Engineer: The target is a sulfurtransferase TusA family protein: MSHADWEDVVDSPEELDDETAESLLEGAAAVQDMTGEVCPYPQIEAKKAIQRLESGDLLVQETDHVPSTENVPKSVEGEAEAQVWRSGDGLYRIFLRKA

The starting antibody Fv is: VH: EVQLVESGGGLVQPGGSLRLSCAASGFTLSLFYMNWVRQAPGKGLEWVGEIQDKDNGGTTHYAESVKGRFTISRDDSKNSLYLQMNSLKTEDTAVYYCARLPNGNGNYLIILLVKNPWGQGTTVTVSS VL: DIVMTQTPLSLSVTPGQPASISCKSSQSLLLRYGLTGLNWVLQKPGQSPQRLIYEVSKRDSGVPDRFSGSGSGTDFTLKISRVEAEDVGVYYCMQSKSYPTFGQGTKLEIK

The two are predicted to dock like this:
């Protein structure tokens, strides 16, 4: 059992500390479950969800698929800003704030 | 600003038909599940039905009390929602609201914190 | 369908006193990620309904902090710590786990 060492990833979206991430989660406008999913579904669903939000709204996608922490932010580049939180062992939340 | 405005209410005899409209502004209506909710005079809120977003094919679902008599539809070019009511009964007398409500039946998205606008309502009276 | 049952159906409260409204669902409203599809809606006299509380306990923008929600699973409570005149209206719990359904409503009046 392993998961990525987030500290070693260059050019990743900004990584959140626990306190900041928990604060942001309180204000999330939408939550999206992508655990168990792999590309391209996390990217497709993130784009669809962003279309439903207003500027400044926060979408939180949960994933256990490490590549999604880079690929989802890239797929919505220009439409949302991404921050990532390691929310548990092998679990990540991608915070997407609609531009 | 997100807004919903209902229209088309009026007086109709039992067995008659009426078509309600709901104009949306400030958001793209077809991206959301949309709902009709009614309130009989002096009574509580009763969910009437939904139309699912465009990505889910615009599938409709209805409360048992109106199934087979009411039809929900959407016109994307006018950003509008409709409720066609047929075979009206006196118990259908109510204020009818369109509303954007959350629904956990979505397979991939739980929209919990997005605004849930309600219209101001339109009154339908079914009476002889 | 998920049946929502509210008690009491009517409250008459002296200004400044607390109020408490119970809501029970016929099945658990638990969703994924520890989320719970329970909302409170307020309909003030002559107005359209509007959401007051979402996700059991989170207040919508502009809702005073004298309103608090709590509960889990099938049992939920809305409390008003000190009732004010502008709080009059009918309070509904609404589940959003599936097709929305409402409690019967609790009418709050000032005594």
């Amino acid at each position: 059992m392993s998961h990525a060492d987030w500290e070693d990833v260059v050019d990743s979206p900004e990584e959140l500390d626990d306190e900041t991430a928990e604060s942001l989660l309180e204000g999330a406008a939408a939550v999206q479950d992508m655990t168990g999913e792999v590309c391209p579904y996390p990217q497709i669903e993130a784009k669809k969800a962003i279309q439903r939000l207003e500027s400044g709204d926060l979408l939180v996608q949960e994933t256990d698929h490490v590549p999604s922490t880079e690929n989802v932010p890239k797929s919505v580049e220009g439409e949302a800003e991404a921050q990532v939180w390691r929310s548990g062992d092998g679990l990540y939340r991608i915070f997407l704030r609609k531009a | 600003e997100v807004q919903l405005v209902e229209s088309g209410g009026g007086l109709v005899q039992p067995g008659g038909s009426l078509r309600l409209s709901c104009a949306a502004s400030g958001f793209t209506l077809s991206l959301f599940y949309m709902n009709w909710v009614r309130q009989a005079p002096g009574k509580g809120l009763e969910w009437v039905g939904e139309i699912q977003d465009k990505d889910n094919g615009g599938t409709t679902h209805y409360a048992e009390s109106v199934k087979g008599r009411f039809t929900i539809s959407r016109d994307d070019s006018k950003n509008s929602l409709y409720l066609q009511m047929n075979s009206l009964k006196t118990e259908d007398t109510a204020v009818y609201y369109c509303a954007r409500l959350p629904n956990g039946n979505g397979n991939y998205l739980i929209i919990l914190l997005v605004k849930n606008p309600w219209g101001q309502g339109t009154t339908v009276t079914v009476s002889s | 369908d998920i049946v929502m049952t509210q008690t009491p159906l009517s409250l008459s409260v002296t200004p400044g006193q607390p109020a408490s409204i119970s809501c029970k669902s016929s099945q658990s409203l638990l969703l994924r990620y520890g989320l719970t599809g329970l909302n409170w809606v307020l309909q003030k006299p002559g107005q359209s309904p509007q959401r007051l509380i979402y996700e059991v306990s989170k207040r919508d923008s502009g809702v005073p902090d004298r309103f608090s929600g709590s509960g889990s699973g099938t049992d939920f409570t809305l409390k008003i710590s000190r009732v004010e005149a502008e709080d009059v209206g009918v309070y509904y719990c609404m589940q959003s786990k599936s097709y929305p359904t409402f409690g019967q409503g609790t009418k709050l009046e000032i005594k």

How does it sit?

Analyst: All structures and binding effects here are predicted, not measured. HC and LC mark the binder's heavy and light chains, each numbered sequentially; unmarked residues are the target's.

In CDR-H3, HC Ile110 and HC Leu113 form backbone hydrogen bonds with Val31 and Ala29, along a target strand. HC Leu31 and HC Phe32 rest against Arg52, on a helix, while HC Asp53 and HC Asp55 pair with its charge. In CDR-L1, LC Tyr33 and LC Leu35 cover Val31, and LC Arg32 forms a salt bridge with Asp33. This is our initial reference.

Engineer: What about HC Leu31→Phe, HC Leu113→Met and LC Tyr33→Phe together?

Analyst: The candidate scores level with the reference, which stays. HC Phe31 keeps Arg52 but loses Gln51, HC Met113 preserves the Ala29 contacts, and LC Phe33 adds packing against Gln32 and Asp33. These hydrophobic replacements seem tolerated as a group.

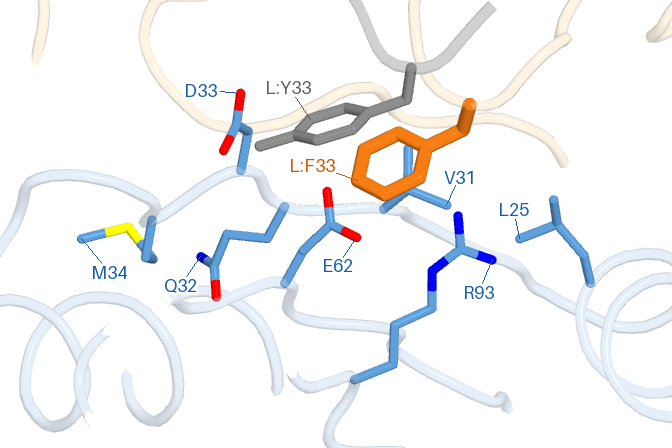
LC Tyr33→Phe, with the old side chain gray, the new orange, and target residues including Val31, Asp33 and Glu62 blue. Dashes in these pictures mark polar contacts in a single prediction; only those that persist from model to model count as bonds in the text.

Engineer: And HC Tyr108→Lys, in CDR-H3?

Analyst: Predicted affinity is about the same, so it is not kept. The tyrosine lies against Glu45; the lysine instead makes a backbone hydrogen bond with Asp33, touches Met34 and pairs with Glu37. The new contacts may only offset the lost packing.

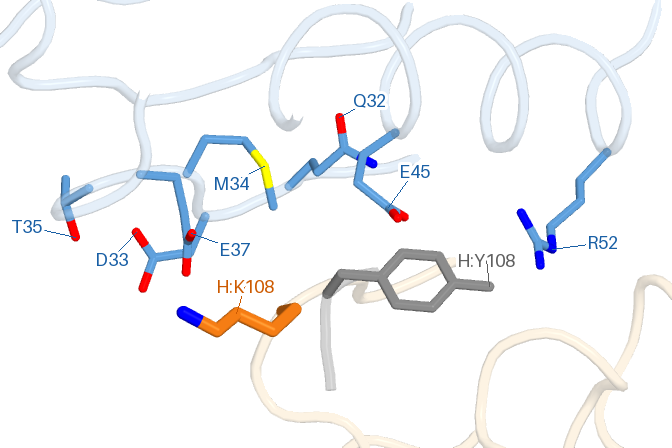
HC Tyr108→Lys, with Asp33, Met34, Glu37 and Glu45.

Engineer: How does LC Leu35→Phe fare?

Analyst: It scores above the reference and takes its place. Leucine contacts Val31, whereas phenylalanine also reaches Leu25 on a helix, so the larger ring probably covers this hydrophobic patch more fully. Elsewhere, HC Asp55 gains a salt bridge with Lys48.

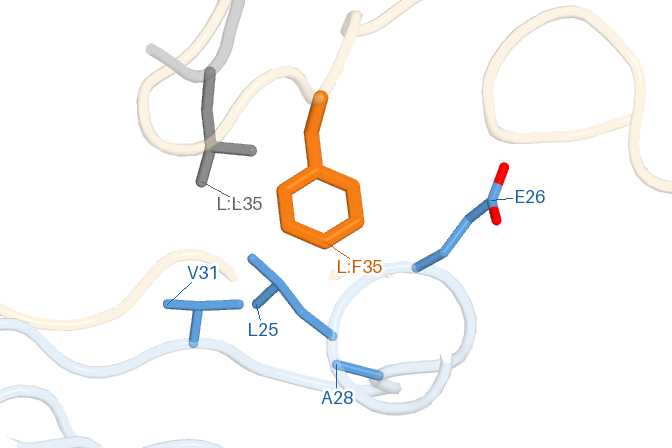
LC Leu35→Phe, with Leu25, Glu26 and Val31.

Engineer: What does LC Tyr33→Asn do?

Analyst: It is computed to be unfavorable and is dropped. In the reference, the tyrosine lies against Val31 and Glu62 and hydrogen-bonds to the latter. Asparagine only grazes that surface, probably because it is too short to replace the ring. The salt bridge between HC Asp55 and Lys48 also disappears.

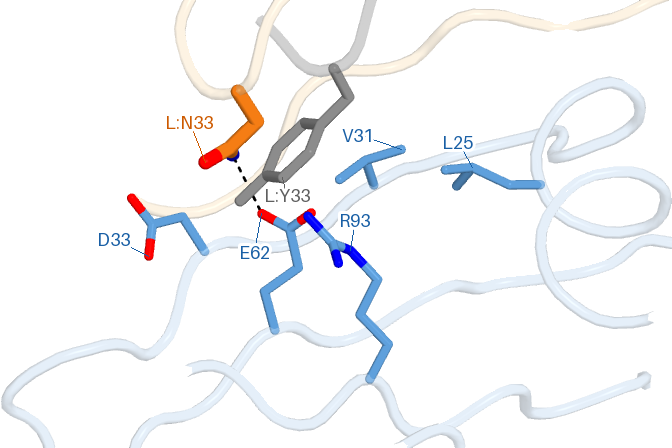
LC Tyr33→Asn, with Val31, Asp33 and Glu62.

Engineer: And HC Ile110→Trp, LC Tyr33→His and LC Lys58→Asp?

Analyst: Predicted affinity is far lower, and the reference stands. No reliable pose emerges, so only the old contacts offer clues. Tryptophan might crowd the backbone pairing with Val31, histidine might miss Glu62, and aspartate cannot donate lysine's hydrogen bond to the Glu26 backbone. No single mutation can be blamed.

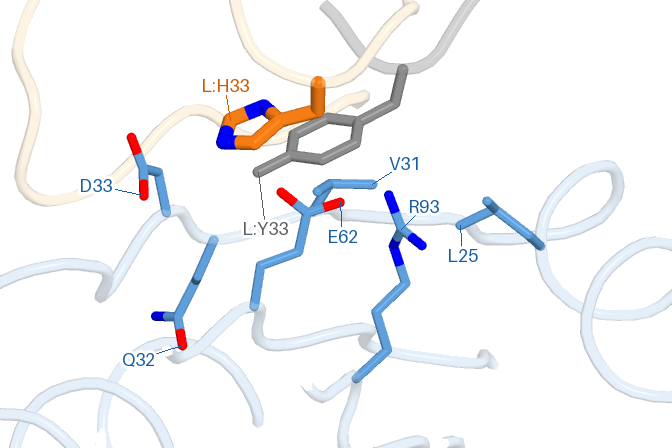
LC Tyr33→His, with Val31, Asp33 and Glu62.

Engineer: What about HC Asp53→Ala, HC Leu112→Asp and LC Phe35→Met?

Analyst: The set is predicted to be very harmful and is discarded. The binder's placement becomes uncertain. Alanine removes a charge partner for Arg52, aspartate puts a charge where leucine meets Ala29, and methionine replaces the ring over Leu25 and Val31. Any of these could contribute.

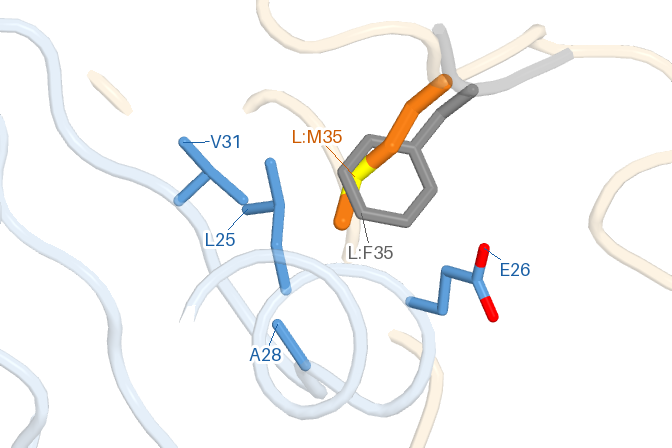
LC Phe35→Met, with Leu25 and Val31.

Engineer: How does HC Ile111→Leu compare?

Analyst: It scores about even, leaving the reference unchanged. Both isomers merely brush Ala29 and Ala30, and a faint contact shifts from Arg52 to Leu53. With so little engagement here, branching may matter little.

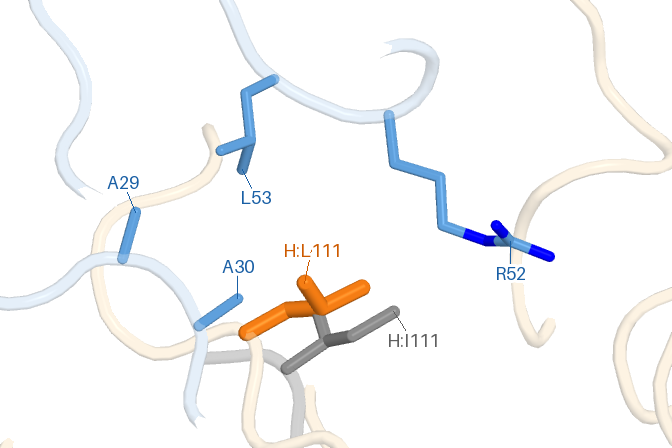
HC Ile111→Leu, with Ala29, Ala30, Arg52 and Leu53.

Engineer: And HC Leu31→Trp, in CDR-H1?

Analyst: It is predicted to be harmless but no help, and is not adopted. Tryptophan retains the packing and backbone hydrogen bond with Arg52 and adds Gln51. There appears to be room for bulk without much reward.

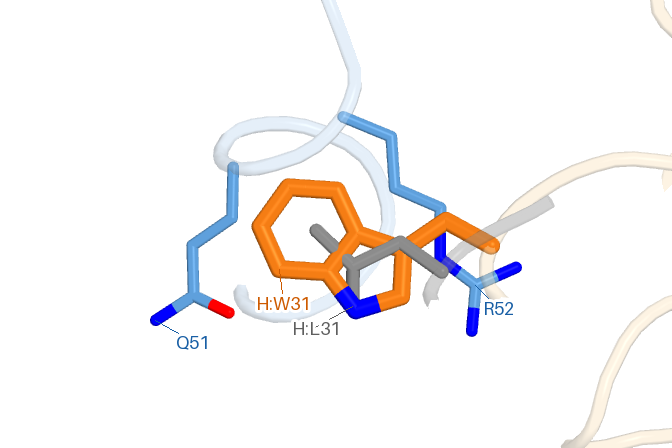
HC Leu31→Trp, with Gln51 and Arg52.

Engineer: What comes of HC Asp53→Glu, HC Leu109→Met and HC Ile111→Leu?

Analyst: Predicted affinity hardly moves, so none carries forward. HC Glu53 keeps the salt bridge with Arg52, HC Met109 extends the packing beyond Gln32 to Ala30 and Arg52, and HC Leu111 stays peripheral. Preserving charge and hydrophobicity may explain the tie.

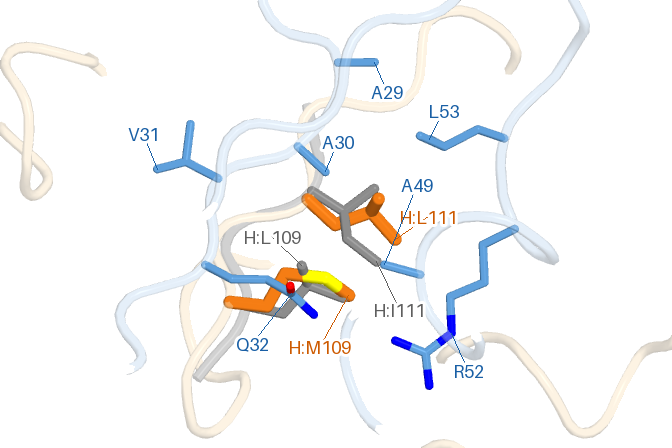
HC Leu109→Met and HC Ile111→Leu, with Ala30, Gln32, Arg52 and Leu53.

Engineer: And HC Leu113→Val?

Analyst: That is computed to be neutral, and the reference holds. Either residue only skims Ala29, suggesting that this side chain contributes little. HC Tyr108 loses its Met34 contact without evident cost.

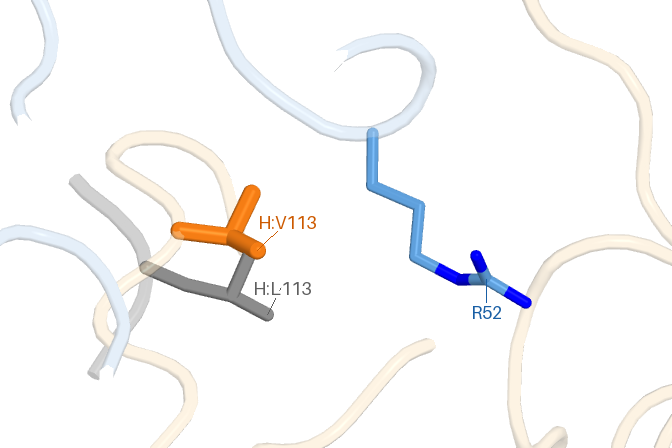
HC Leu113→Val, with Arg52.

Engineer: How about HC Leu31→Tyr, HC Val114→Asn and LC Tyr33→Arg?

Analyst: This candidate scores far below the reference and is set aside. LC Arg33 leaves Val31 and Glu62, making only glancing contact with Thr35, Gly36 and Glu37. HC Tyr31 lacks the backbone hydrogen bond to Arg52, HC Asn114 now meets Ala29, and the Lys48 salt bridge is lost. The binder seems to shift, though the responsible mutation is not isolated.

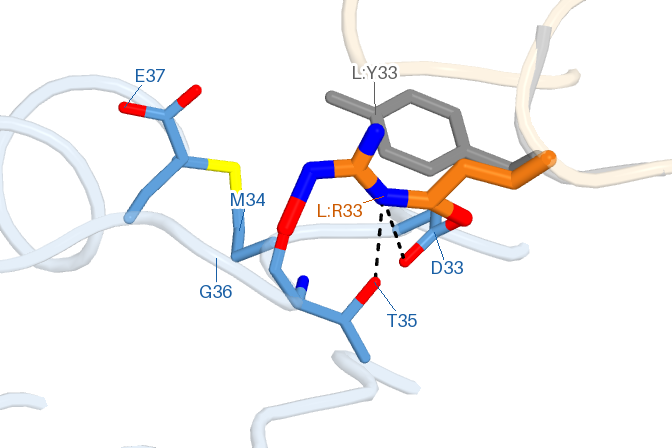
LC Tyr33→Arg, with the old binder overlaid on the new pose, alongside Thr35, Gly36 and Glu37.

Engineer: What does LC Tyr33→Phe do alone?

Analyst: It scores on a par with the reference, so tyrosine stays. The hydrogen bond to Glu62 goes, but the ring still covers Val31 and Glu62 and adds Gln32 and Asp33. HC Ile110 and HC Leu112 also settle against Val31. Taken with the asparagine result, this suggests the ring matters more than its hydroxyl.

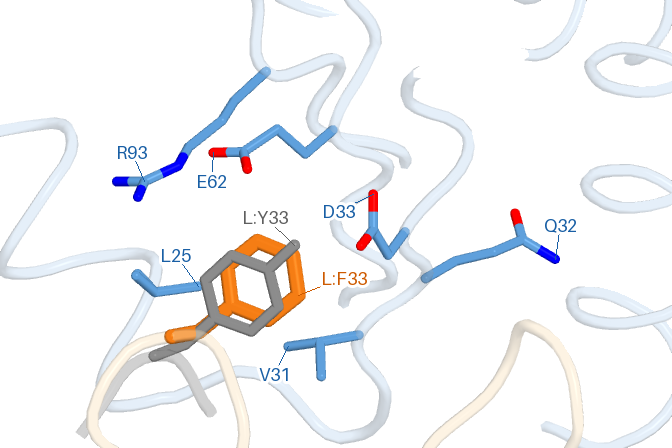
LC Tyr33→Phe, with Val31, Gln32, Asp33 and Glu62.

Engineer: And HC Leu31→Asn?

Analyst: Predicted affinity is lower, so leucine remains. Asparagine keeps the same Arg52 interactions, so local contacts do not explain the drop. Elsewhere, HC Arg100 gains a salt bridge with Glu54 and HC Tyr108 loses Met34. Since tryptophan is tolerated, the position may prefer a hydrophobic side chain.

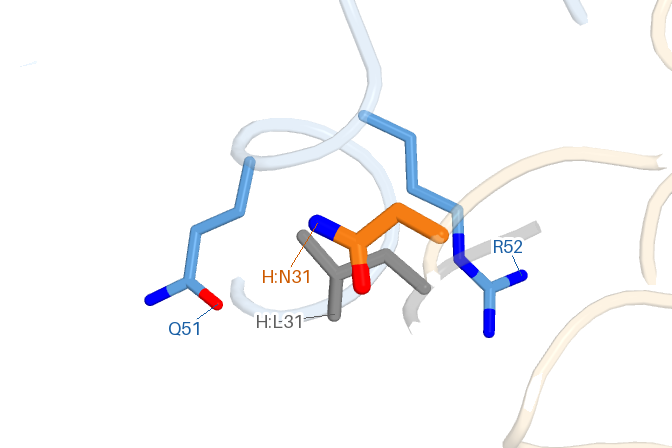
HC Leu31→Asn, with Gln51 and Arg52.

Engineer: What about HC Tyr108→Lys, HC Leu109→Thr and HC Leu113→Gly?

Analyst: Together they are predicted to be helpful, and this becomes the reference. HC Lys108 keeps the Asp33 backbone bond and Met34 contact while adding a salt bridge with Glu37. HC Thr109 hydrogen-bonds to Gln32, which leucine only lies against. HC Gly113 turns a faint Ala29 contact into a backbone hydrogen bond, perhaps through added flexibility, and HC Ile110 closes onto Val31. Credit belongs to the set, particularly as the lysine alone is neutral in the starting design.

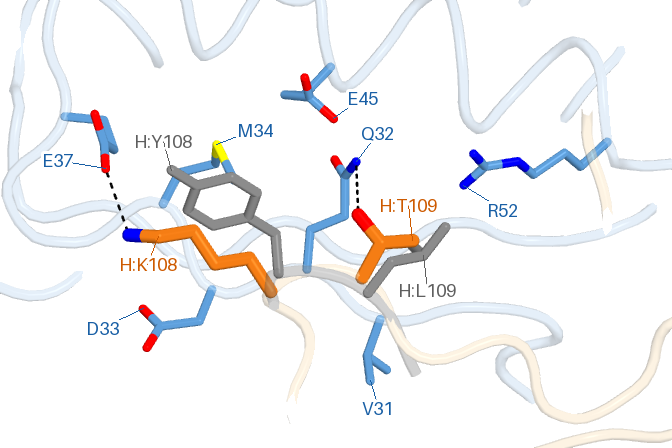
HC Tyr108→Lys and HC Leu109→Thr, with Gln32, Asp33, Met34 and Glu37.

Engineer: And HC Ile111→Leu on this reference?

Analyst: Here it is computed to be favorable and is kept. Both isomers now rest against Arg52, and with the mutation HC Leu31 also reaches Gln51. The contacts do not clearly explain the gain. Because the same mutation is neutral earlier, the altered loop may position this residue where its shape matters.

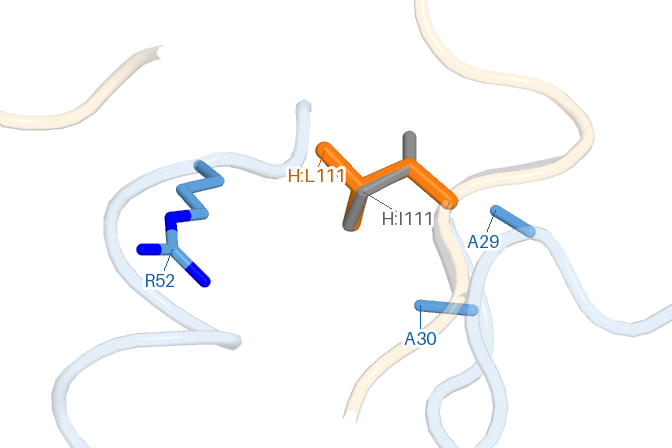
HC Ile111→Leu, with Ala29, Ala30 and Arg52.

Engineer: Which candidate is best overall?

Analyst: That last one, whose predicted affinity is far higher than the starting design's, with a confidently modelled interface. It carries LC Leu35→Phe, HC Tyr108→Lys, HC Leu109→Thr, HC Ile111→Leu and HC Leu113→Gly.

Its sequence is: VH: EVQLVESGGGLVQPGGSLRLSCAASGFTLSLFYMNWVRQAPGKGLEWVGEIQDKDNGGTTHYAESVKGRFTISRDDSKNSLYLQMNSLKTEDTAVYYCARLPNGNGNKTILLGVKNPWGQGTTVTVSS VL: DIVMTQTPLSLSVTPGQPASISCKSSQSLLLRYGFTGLNWVLQKPGQSPQRLIYEVSKRDSGVPDRFSGSGSGTDFTLKISRVEAEDVGVYYCMQSKSYPTFGQGTKLEIK

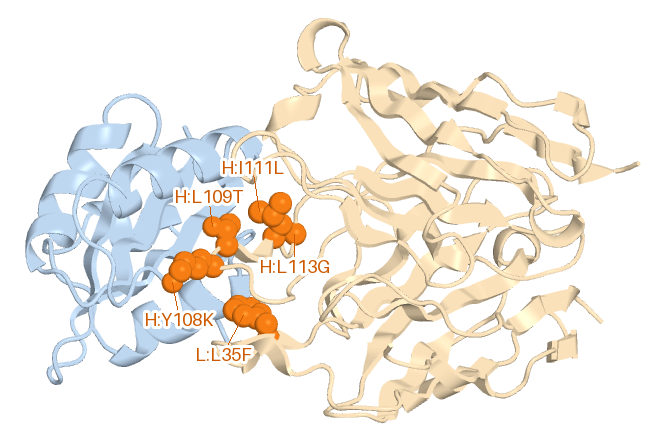
The whole final complex, with the target pale blue, the binder pale orange, and side chains that differ from the start as orange spheres.

Engineer: What does this target want from a binder?

Analyst: The predictions favor a CDR-H3 backbone paired with Ala29, Val31 and Asp33. They favor HC Lys108 facing Glu37, polar HC Thr109 at Gln32 and flexible HC Gly113 as a set, with HC Leu111 against Arg52 in that setting. They also favor aromatic rings at LC positions 33 and 35 over Val31, reaching Glu62 and Leu25 respectively. Around Arg52 and Lys48, the preferred design retains hydrophobic HC Leu31 and HC Phe32, plus acidic HC Asp53 and HC Asp55.

They disfavor small, polar asparagine at HC position 31 or LC position 33. Combinations that replace either LC ring while adding bulk or polarity to CDR-H3 have the lowest predicted affinity and are best avoided, though the individual causes remain unresolved.